Substitutions in a nanobody against an ApeI dehydratase-like protein

The target was an ApeI dehydratase-like domain-containing protein from Desulfobulbaceae.

Target sequence: MTLRHTVSSLATNMVGKICIPEDSPWFNGHFPDEPIFPGIAQIELACDLIADELQVPLQLIRLSRVKFKKIVRPGEILDIRATCGNKENSYTFTIMSEGRETCSGMIILQPSTTTSQSP

Starting nanobody, numbered sequentially: QVQLQESGGGLVQPGGSLTLSCAASGYTSNIIVMGWFRQAPGKENEGVAAIFIILGYKTYADSVKGRFTISRDNAKDTVYLRMNSLKPEDTAIYYCASLGEDDEEYALEFYWGQGTQVTVSS

All structures and binding effects described here were inferred by computation, and none was measured.

The first round changed binder Leu55 to Tyr and Tyr106 to Met, which was predicted to be very harmful for binding. No reliable pose emerged, and the starting design remained the parent, the design on which each round was built. In CDR2, Leu55 had nestled among target Ile40, Ile43, Glu44 and Leu60, where a tyrosine ring may have been too bulky. In CDR3, Tyr106 had made a backbone hydrogen bond to target Cys19.

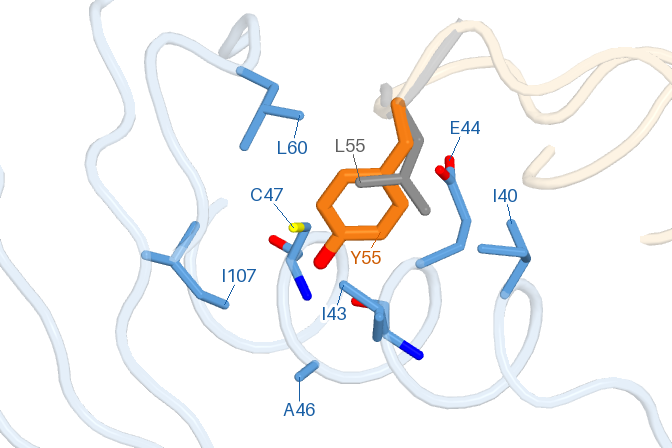
Leu55 to Tyr overlaid on the parent's pose near target Ile40, Ile43, Glu44 and Leu60, with the old side chain gray, the new orange and the target blue. Each close-up shows one of several predicted models, with close polar atoms joined by dashes; the text follows the consensus of the predictions, so the two can differ.

With Asn30 to Gly, Val33 to Leu, Tyr106 to Val and Phe110 to Asp in the binder, affinity was expected to fall sharply. The variant could not be placed with confidence and was dropped. Asn30 had made no consistent contact, whereas Val33 and Phe110 had both rested against target Trp26, and Phe110 also against Pro25. No single substitution could be blamed.

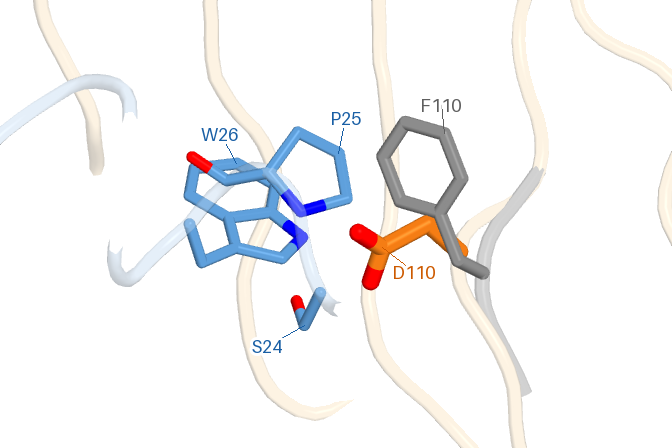
Phe110 to Asp overlaid on the parent's pose, beside target Ser24, Pro25 and Trp26.

Predicted binding improved after Ile32 to Leu in CDR1, and this variant became the parent. Both side chains lay against Glu44, Leu45 and Asp48 on a target helix, so leucine's different branching may simply have seated the loop better. Elsewhere, binder Ser98 gained a backbone hydrogen bond to target Trp26 and binder Leu108 reached target Phe27, while binder Leu55 lost touch with target Ile40.

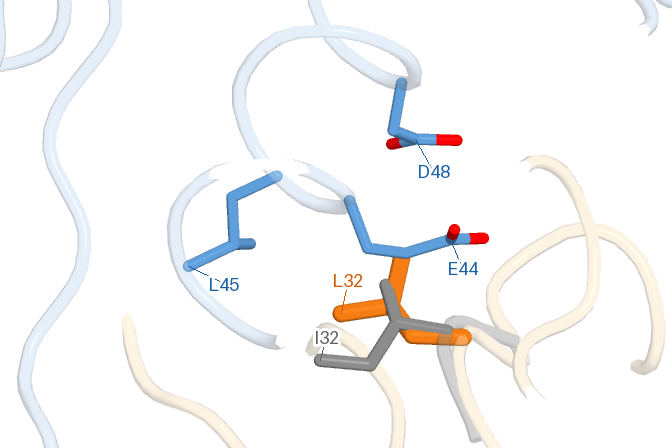
Ile32 to Leu beside target Glu44, Leu45 and Asp48.

The modelled outcome of Thr59 to Leu with Leu99 to Tyr was a less stable complex, so the parent stood. In CDR2, Leu59 added contact with target Phe37 but gave up threonine's hydrogen bond to target Asp33, which now lay near the like charge of binder Asp62. In CDR3, Tyr99 stayed against target Trp26 and Phe27, traded Phe37 for Pro21 and hydrogen-bonded to Ser24. Binder Ser98 lost its bond to Trp26. The polar losses and repulsion may have outweighed the gains.

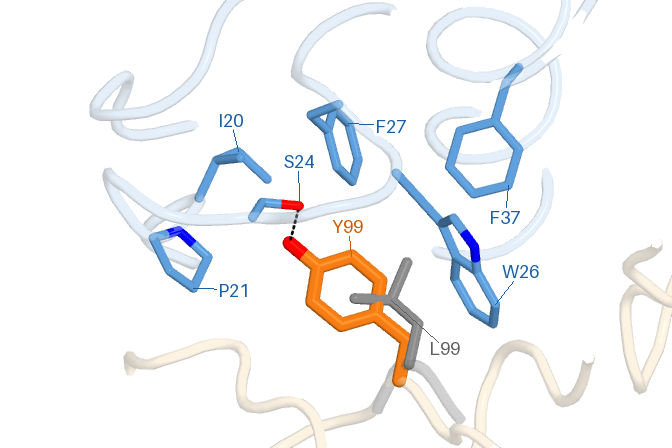
Leu99 to Tyr among target Pro21, Ser24, Trp26, Phe27 and Phe37.

For predicted binding, the combination of Val33 to Leu, Ile53 to Ser, Leu55 to Thr and Glu101 to Arg was beneficial, and all were carried forward. Glu101 in CDR3 had sat near target Asp48 and Asp52, acid facing acid, whereas Arg101 formed salt bridges with both. Thr55 kept the backbone hydrogen bond to target Glu44 and added a side-chain bond to it. Ser53 preserved its own backbone bond to Glu44, and Leu33 stayed against target Trp26. Some contacts disappeared, including hydrogen bonds to target His30 and Asp33. Charge reversal was an appealing explanation for the gain, but it was not tested alone.

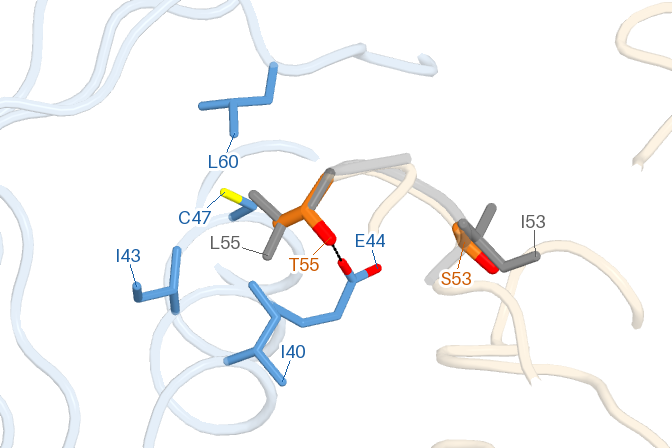
Leu55 to Thr and Ile53 to Ser near target Ile40, Glu44 and Leu60.

Given Gly35 to Ile and Ala50 to Asp, the binder was expected to lose much of its affinity. It found no dependable pose and was set aside. Gly35 had only grazed target Trp26, and Ala50 had sat against target Trp26 and Phe31. These small residues probably left room for the target's rings, which isoleucine could crowd and beside which a buried charge would be costly.

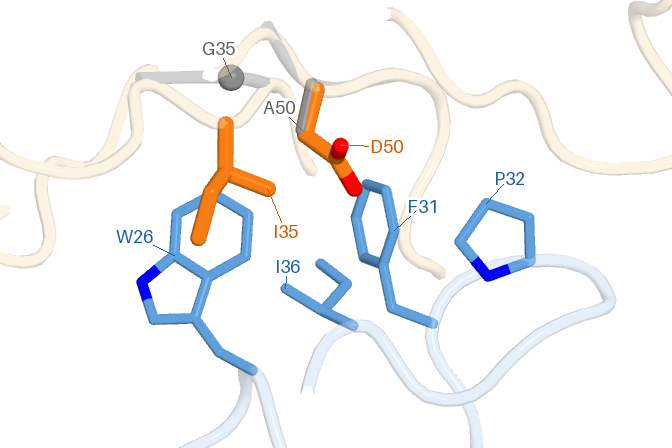
Ala50 to Asp and Gly35 to Ile overlaid on the parent's pose, near target Trp26 and Phe31.

Computed binding improved after Ser29 to Arg with Phe110 to Asp, giving a new parent. Arg29 in CDR1 brushed target Asp48 and Gln55, where serine had made no lasting contact. Asp110 in CDR3 exchanged phenylalanine's nonpolar contact with target Pro25 and Trp26 for hydrogen bonds to Ser24 and Trp26, suggesting that this edge of the target loop welcomed an acceptor. Leu33 and Asp110 had both appeared in the second round, so that loss probably arose from Asn30 to Gly, Tyr106 to Val or the different background.

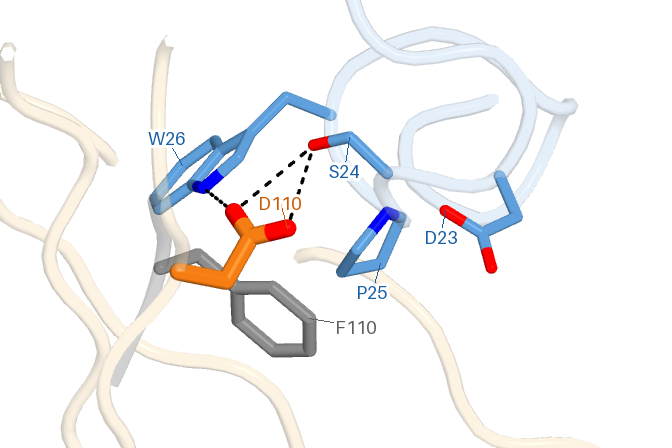
Phe110 to Asp beside target Ser24, Pro25 and Trp26.

Together, Leu32 to Phe, Ser53 to Asn, Leu99 to Phe and Asp110 to Gln destabilized the modelled complex, and none was kept. Phe32 reached target Phe37 and Ala41 but left Asp48, Phe99 added target Pro21, and Asn53 retained the backbone bond to target Glu44. Gln110 still hydrogen-bonded to target Trp26 but no longer to Ser24, and binder Tyr106 lost its backbone bond to target Cys19. As in the fourth round, a ring at position 99 accompanied weaker predicted binding, perhaps by displacing CDR3.

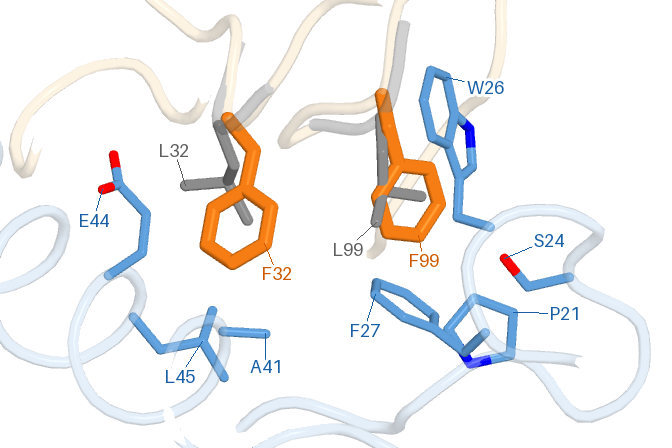
Leu32 to Phe and Leu99 to Phe near target Pro21, Trp26, Phe27, Glu44 and Leu45.

For binding, Phe52 to Trp with Ser53 to Tyr was predicted to be severely harmful, and the parent was retained. Trp52 met the same target residues as phenylalanine, Ile40, Ala41 and Glu44, but Tyr53 lost the backbone hydrogen bond to Glu44 and merely skimmed it. Binder contacts with target Phe31, Asp48 and Ser24 also lapsed. Isoleucine, serine and asparagine at position 53 had all supported the Glu44 bond, so the larger rings may have pushed CDR2 out of position.

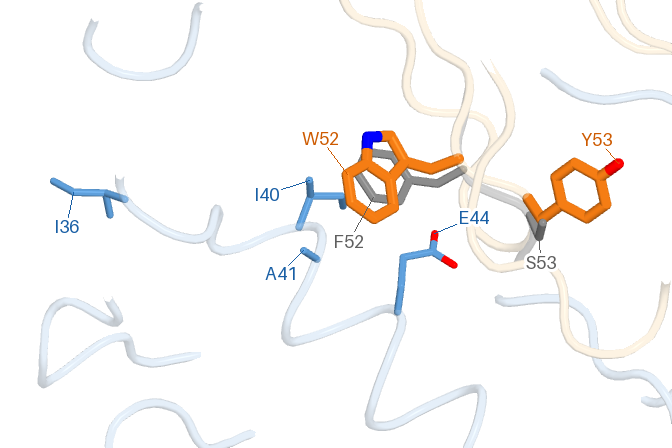
Phe52 to Trp and Ser53 to Tyr beside target Ile40, Ala41 and Glu44.

Carrying Ile54 to Leu and Glu105 to Asp, the binder was expected to have far lower affinity. No trustworthy pose was found, and the pair was discarded. Ile54 in CDR2 had fitted against target Glu44, Cys47, Asp48 and Gln59 while its backbone bonded to Glu44 and Leu60. Glu105 in CDR3 had made only glancing contact with target Lys17 and Ile18, making position 54 the likelier cause.

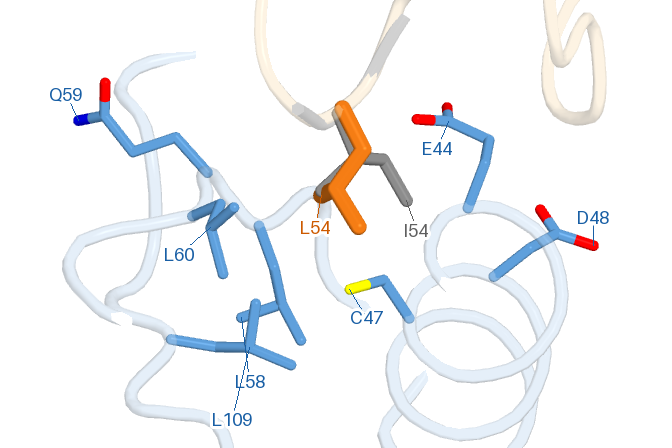
Ile54 to Leu overlaid on the parent's pose, among target Glu44, Cys47, Asp48, Gln59 and Leu60.

Predicted binding remained comparable after Glu105 to Gly, and the parent was unchanged. Glycine grazed target Lys17 and Ile18 just as glutamate had. The side chain apparently contributed little despite the nearby lysine, which strengthened the suspicion that Ile54 to Leu had driven the previous loss.

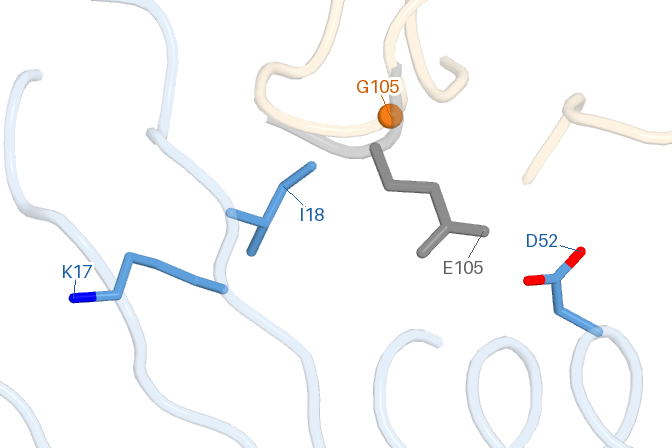
Glu105 to Gly near target Lys17, Ile18 and Asp52.

The computed outcome of Ile54 to Pro was a greatly destabilized complex with no credible pose, so isoleucine stayed. Proline lacks an amide hydrogen and restricts the backbone. It probably disrupted the hydrogen bonding to target Glu44 and Leu60, besides filling the space beside target Cys47 and Gln59 less well.

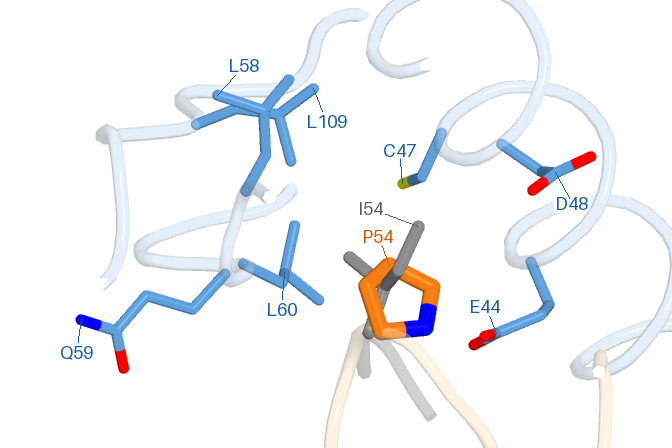
Ile54 to Pro overlaid on the parent's pose, among target Glu44, Cys47, Gln59 and Leu60.

For modelled binding, Ser53 to Asp, Thr55 to Arg, Ala97 to Met and Leu108 to Phe were very harmful together. The variant had no reliable placement and was dropped. Asp53 would have brought a negative charge near target Glu44, and Arg55 removed the hydroxyl that had bonded to it. In CDR3, Ala97 had sat against target Trp26 and Leu108 against target Ile18 and Pro21, where larger residues risked crowding. These possible causes could not be separated.

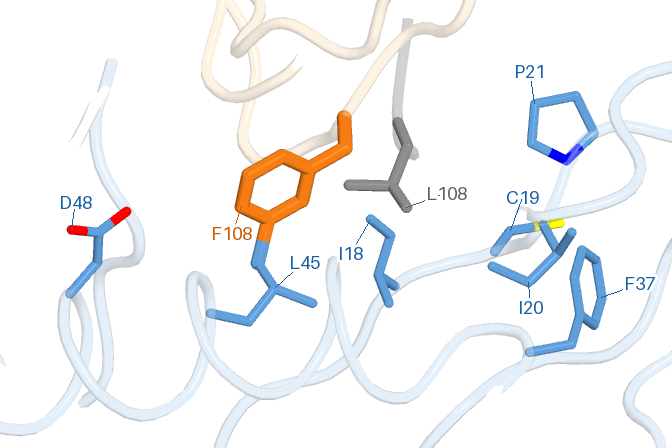
Leu108 to Phe near target Ile18, Pro21, Phe37 and Leu45.

With Leu32 to Tyr and Phe52 to Leu, the binder's affinity was expected to drop steeply. Its pose became uncertain, and the parent stood. Both positions had faced the target helix around Glu44. Tyrosine may have been too large beside target Leu45 and Asp48, while leucine may have covered target Ile40 and Ala41 less well than the phenyl ring.

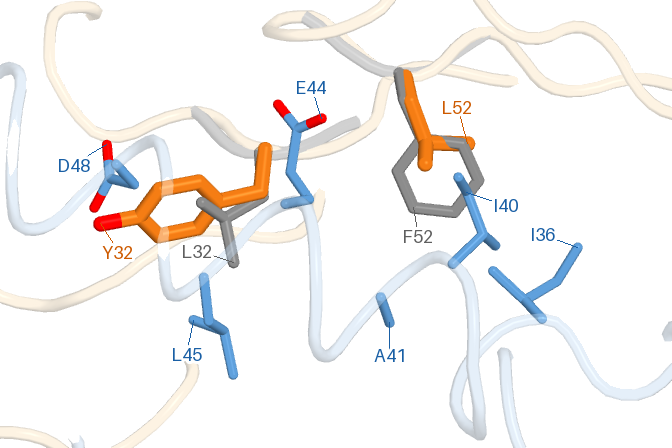
Leu32 to Tyr and Phe52 to Leu overlaid on the parent's pose, along target Ile40, Ala41, Glu44, Leu45 and Asp48.

Predicted binding deteriorated greatly after Ile54 to Val, which was not kept. The binder shifted, Val54 held no consistent target contact, and binder Arg101 no longer lay against target Asp48. Valine is only a methylene group smaller, so this result, alongside those for leucine and proline, suggested that the site required isoleucine's particular length and branching.

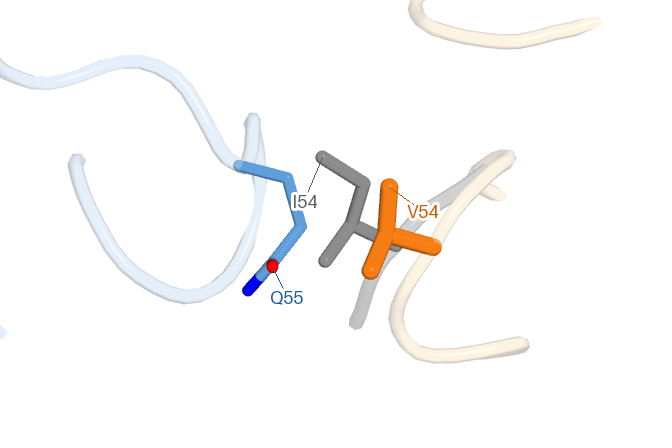
Ile54 to Val near target Gln55, with the parent overlaid on the variant's pose.

The predicted outcome of Tyr57 to Phe with Glu105 to Thr was a much less stable complex, with no convincing pose, and both were discarded. Tyr57 in CDR2 had leaned against target Ile40, as phenylalanine could also do, and position 105 had tolerated glycine. The contacts did not explain this loss.

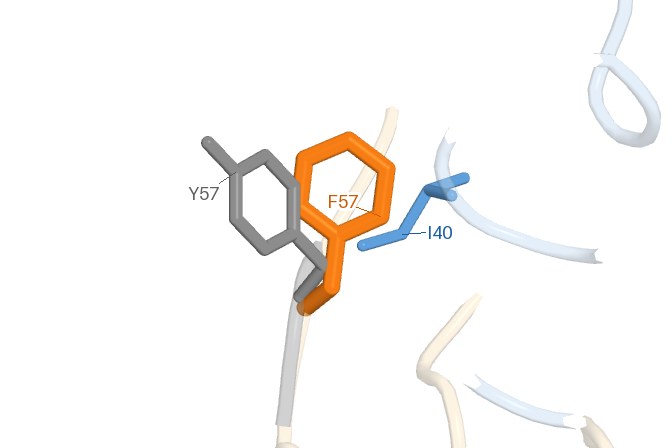
Tyr57 to Phe overlaid on the parent's pose, beside target Ile40.

For computed binding, Thr55 to Gln with Leu108 to Val was strongly harmful. No dependable pose emerged, and the parent remained. Like tyrosine and arginine, glutamine may have reached too far for the space by target Glu44 and Leu60 that had accepted leucine and threonine. Val108 may equally have fallen short of target Ile18 and Pro21.

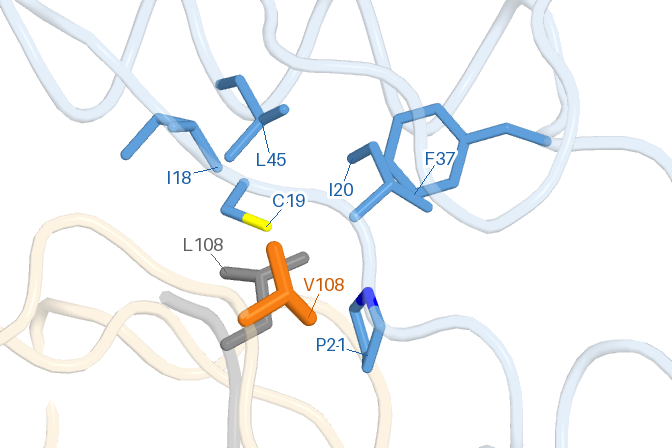
Leu108 to Val near target Ile18, Pro21, Phe37 and Leu45.

Bearing Leu32 to His and Asp110 to Met, the binder was expected to have much weaker affinity, and neither was adopted. His32 kept leucine's neighbors, target Glu44, Leu45 and Asp48. Met110 lay against target Pro25 and Trp26 without the hydrogen bonds to Ser24 and Trp26. Binder Leu108 gained a backbone bond to target Cys19, but contacts from binder Phe37 to target Phe31 and binder Arg101 to target Asp48 were lost. Both the ring at 32 and the missing acceptor at 110 may have contributed.

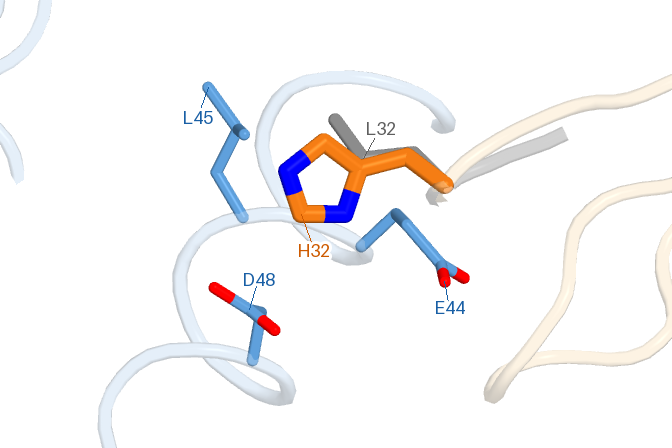
Leu32 to His beside target Glu44, Leu45 and Asp48.

The best design was the parent from the seventh round, which carried Ser29 to Arg, Ile32 to Leu, Val33 to Leu, Ile53 to Ser, Leu55 to Thr, Glu101 to Arg and Phe110 to Asp. Its interface was modelled with confidence, and its predicted binding far exceeded that of the starting nanobody.

Final sequence: QVQLQESGGGLVQPGGSLTLSCAASGYTRNILLMGWFRQAPGKENEGVAAIFSITGYKTYADSVKGRFTISRDNAKDTVYLRMNSLKPEDTAIYYCASLGRDDEEYALEDYWGQGTQVTVSS

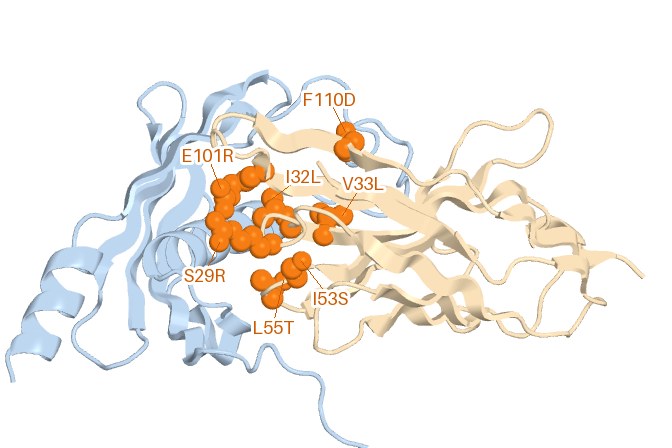
The final complex, with the target pale blue, the binder pale orange and side chains differing from the start as orange spheres.

Along the target helix, the predictions favored a CDR2 whose backbone at positions 53 to 55 bonded to target Glu44. Binder Ile54 was the clearest requirement, and Leu32 the only isolated gain. Around them, the preferred binder had Phe52 and Tyr57 over target Ile40, compact Ser53 and Thr55, and a positive Arg101 facing target Asp48 and Asp52.

Around target Trp26, the predictions favored small or aliphatic binder residues, namely Leu33, Gly35, Ala50, Ala97 and Leu99, with framework Phe37 and Trp112 against target Pro25 and Asp110 accepting hydrogen bonds at the edge. Binder Tyr106 and Leu108 held the stretch from target Lys17 to Pro21, while Glu105 appeared dispensable. The predictions argued against replacing Ile54 and, less firmly because the substitutions came in groups, against rings at binder positions 32, 53 and 99, long side chains at 55, and bulk or charge at 35 and 50.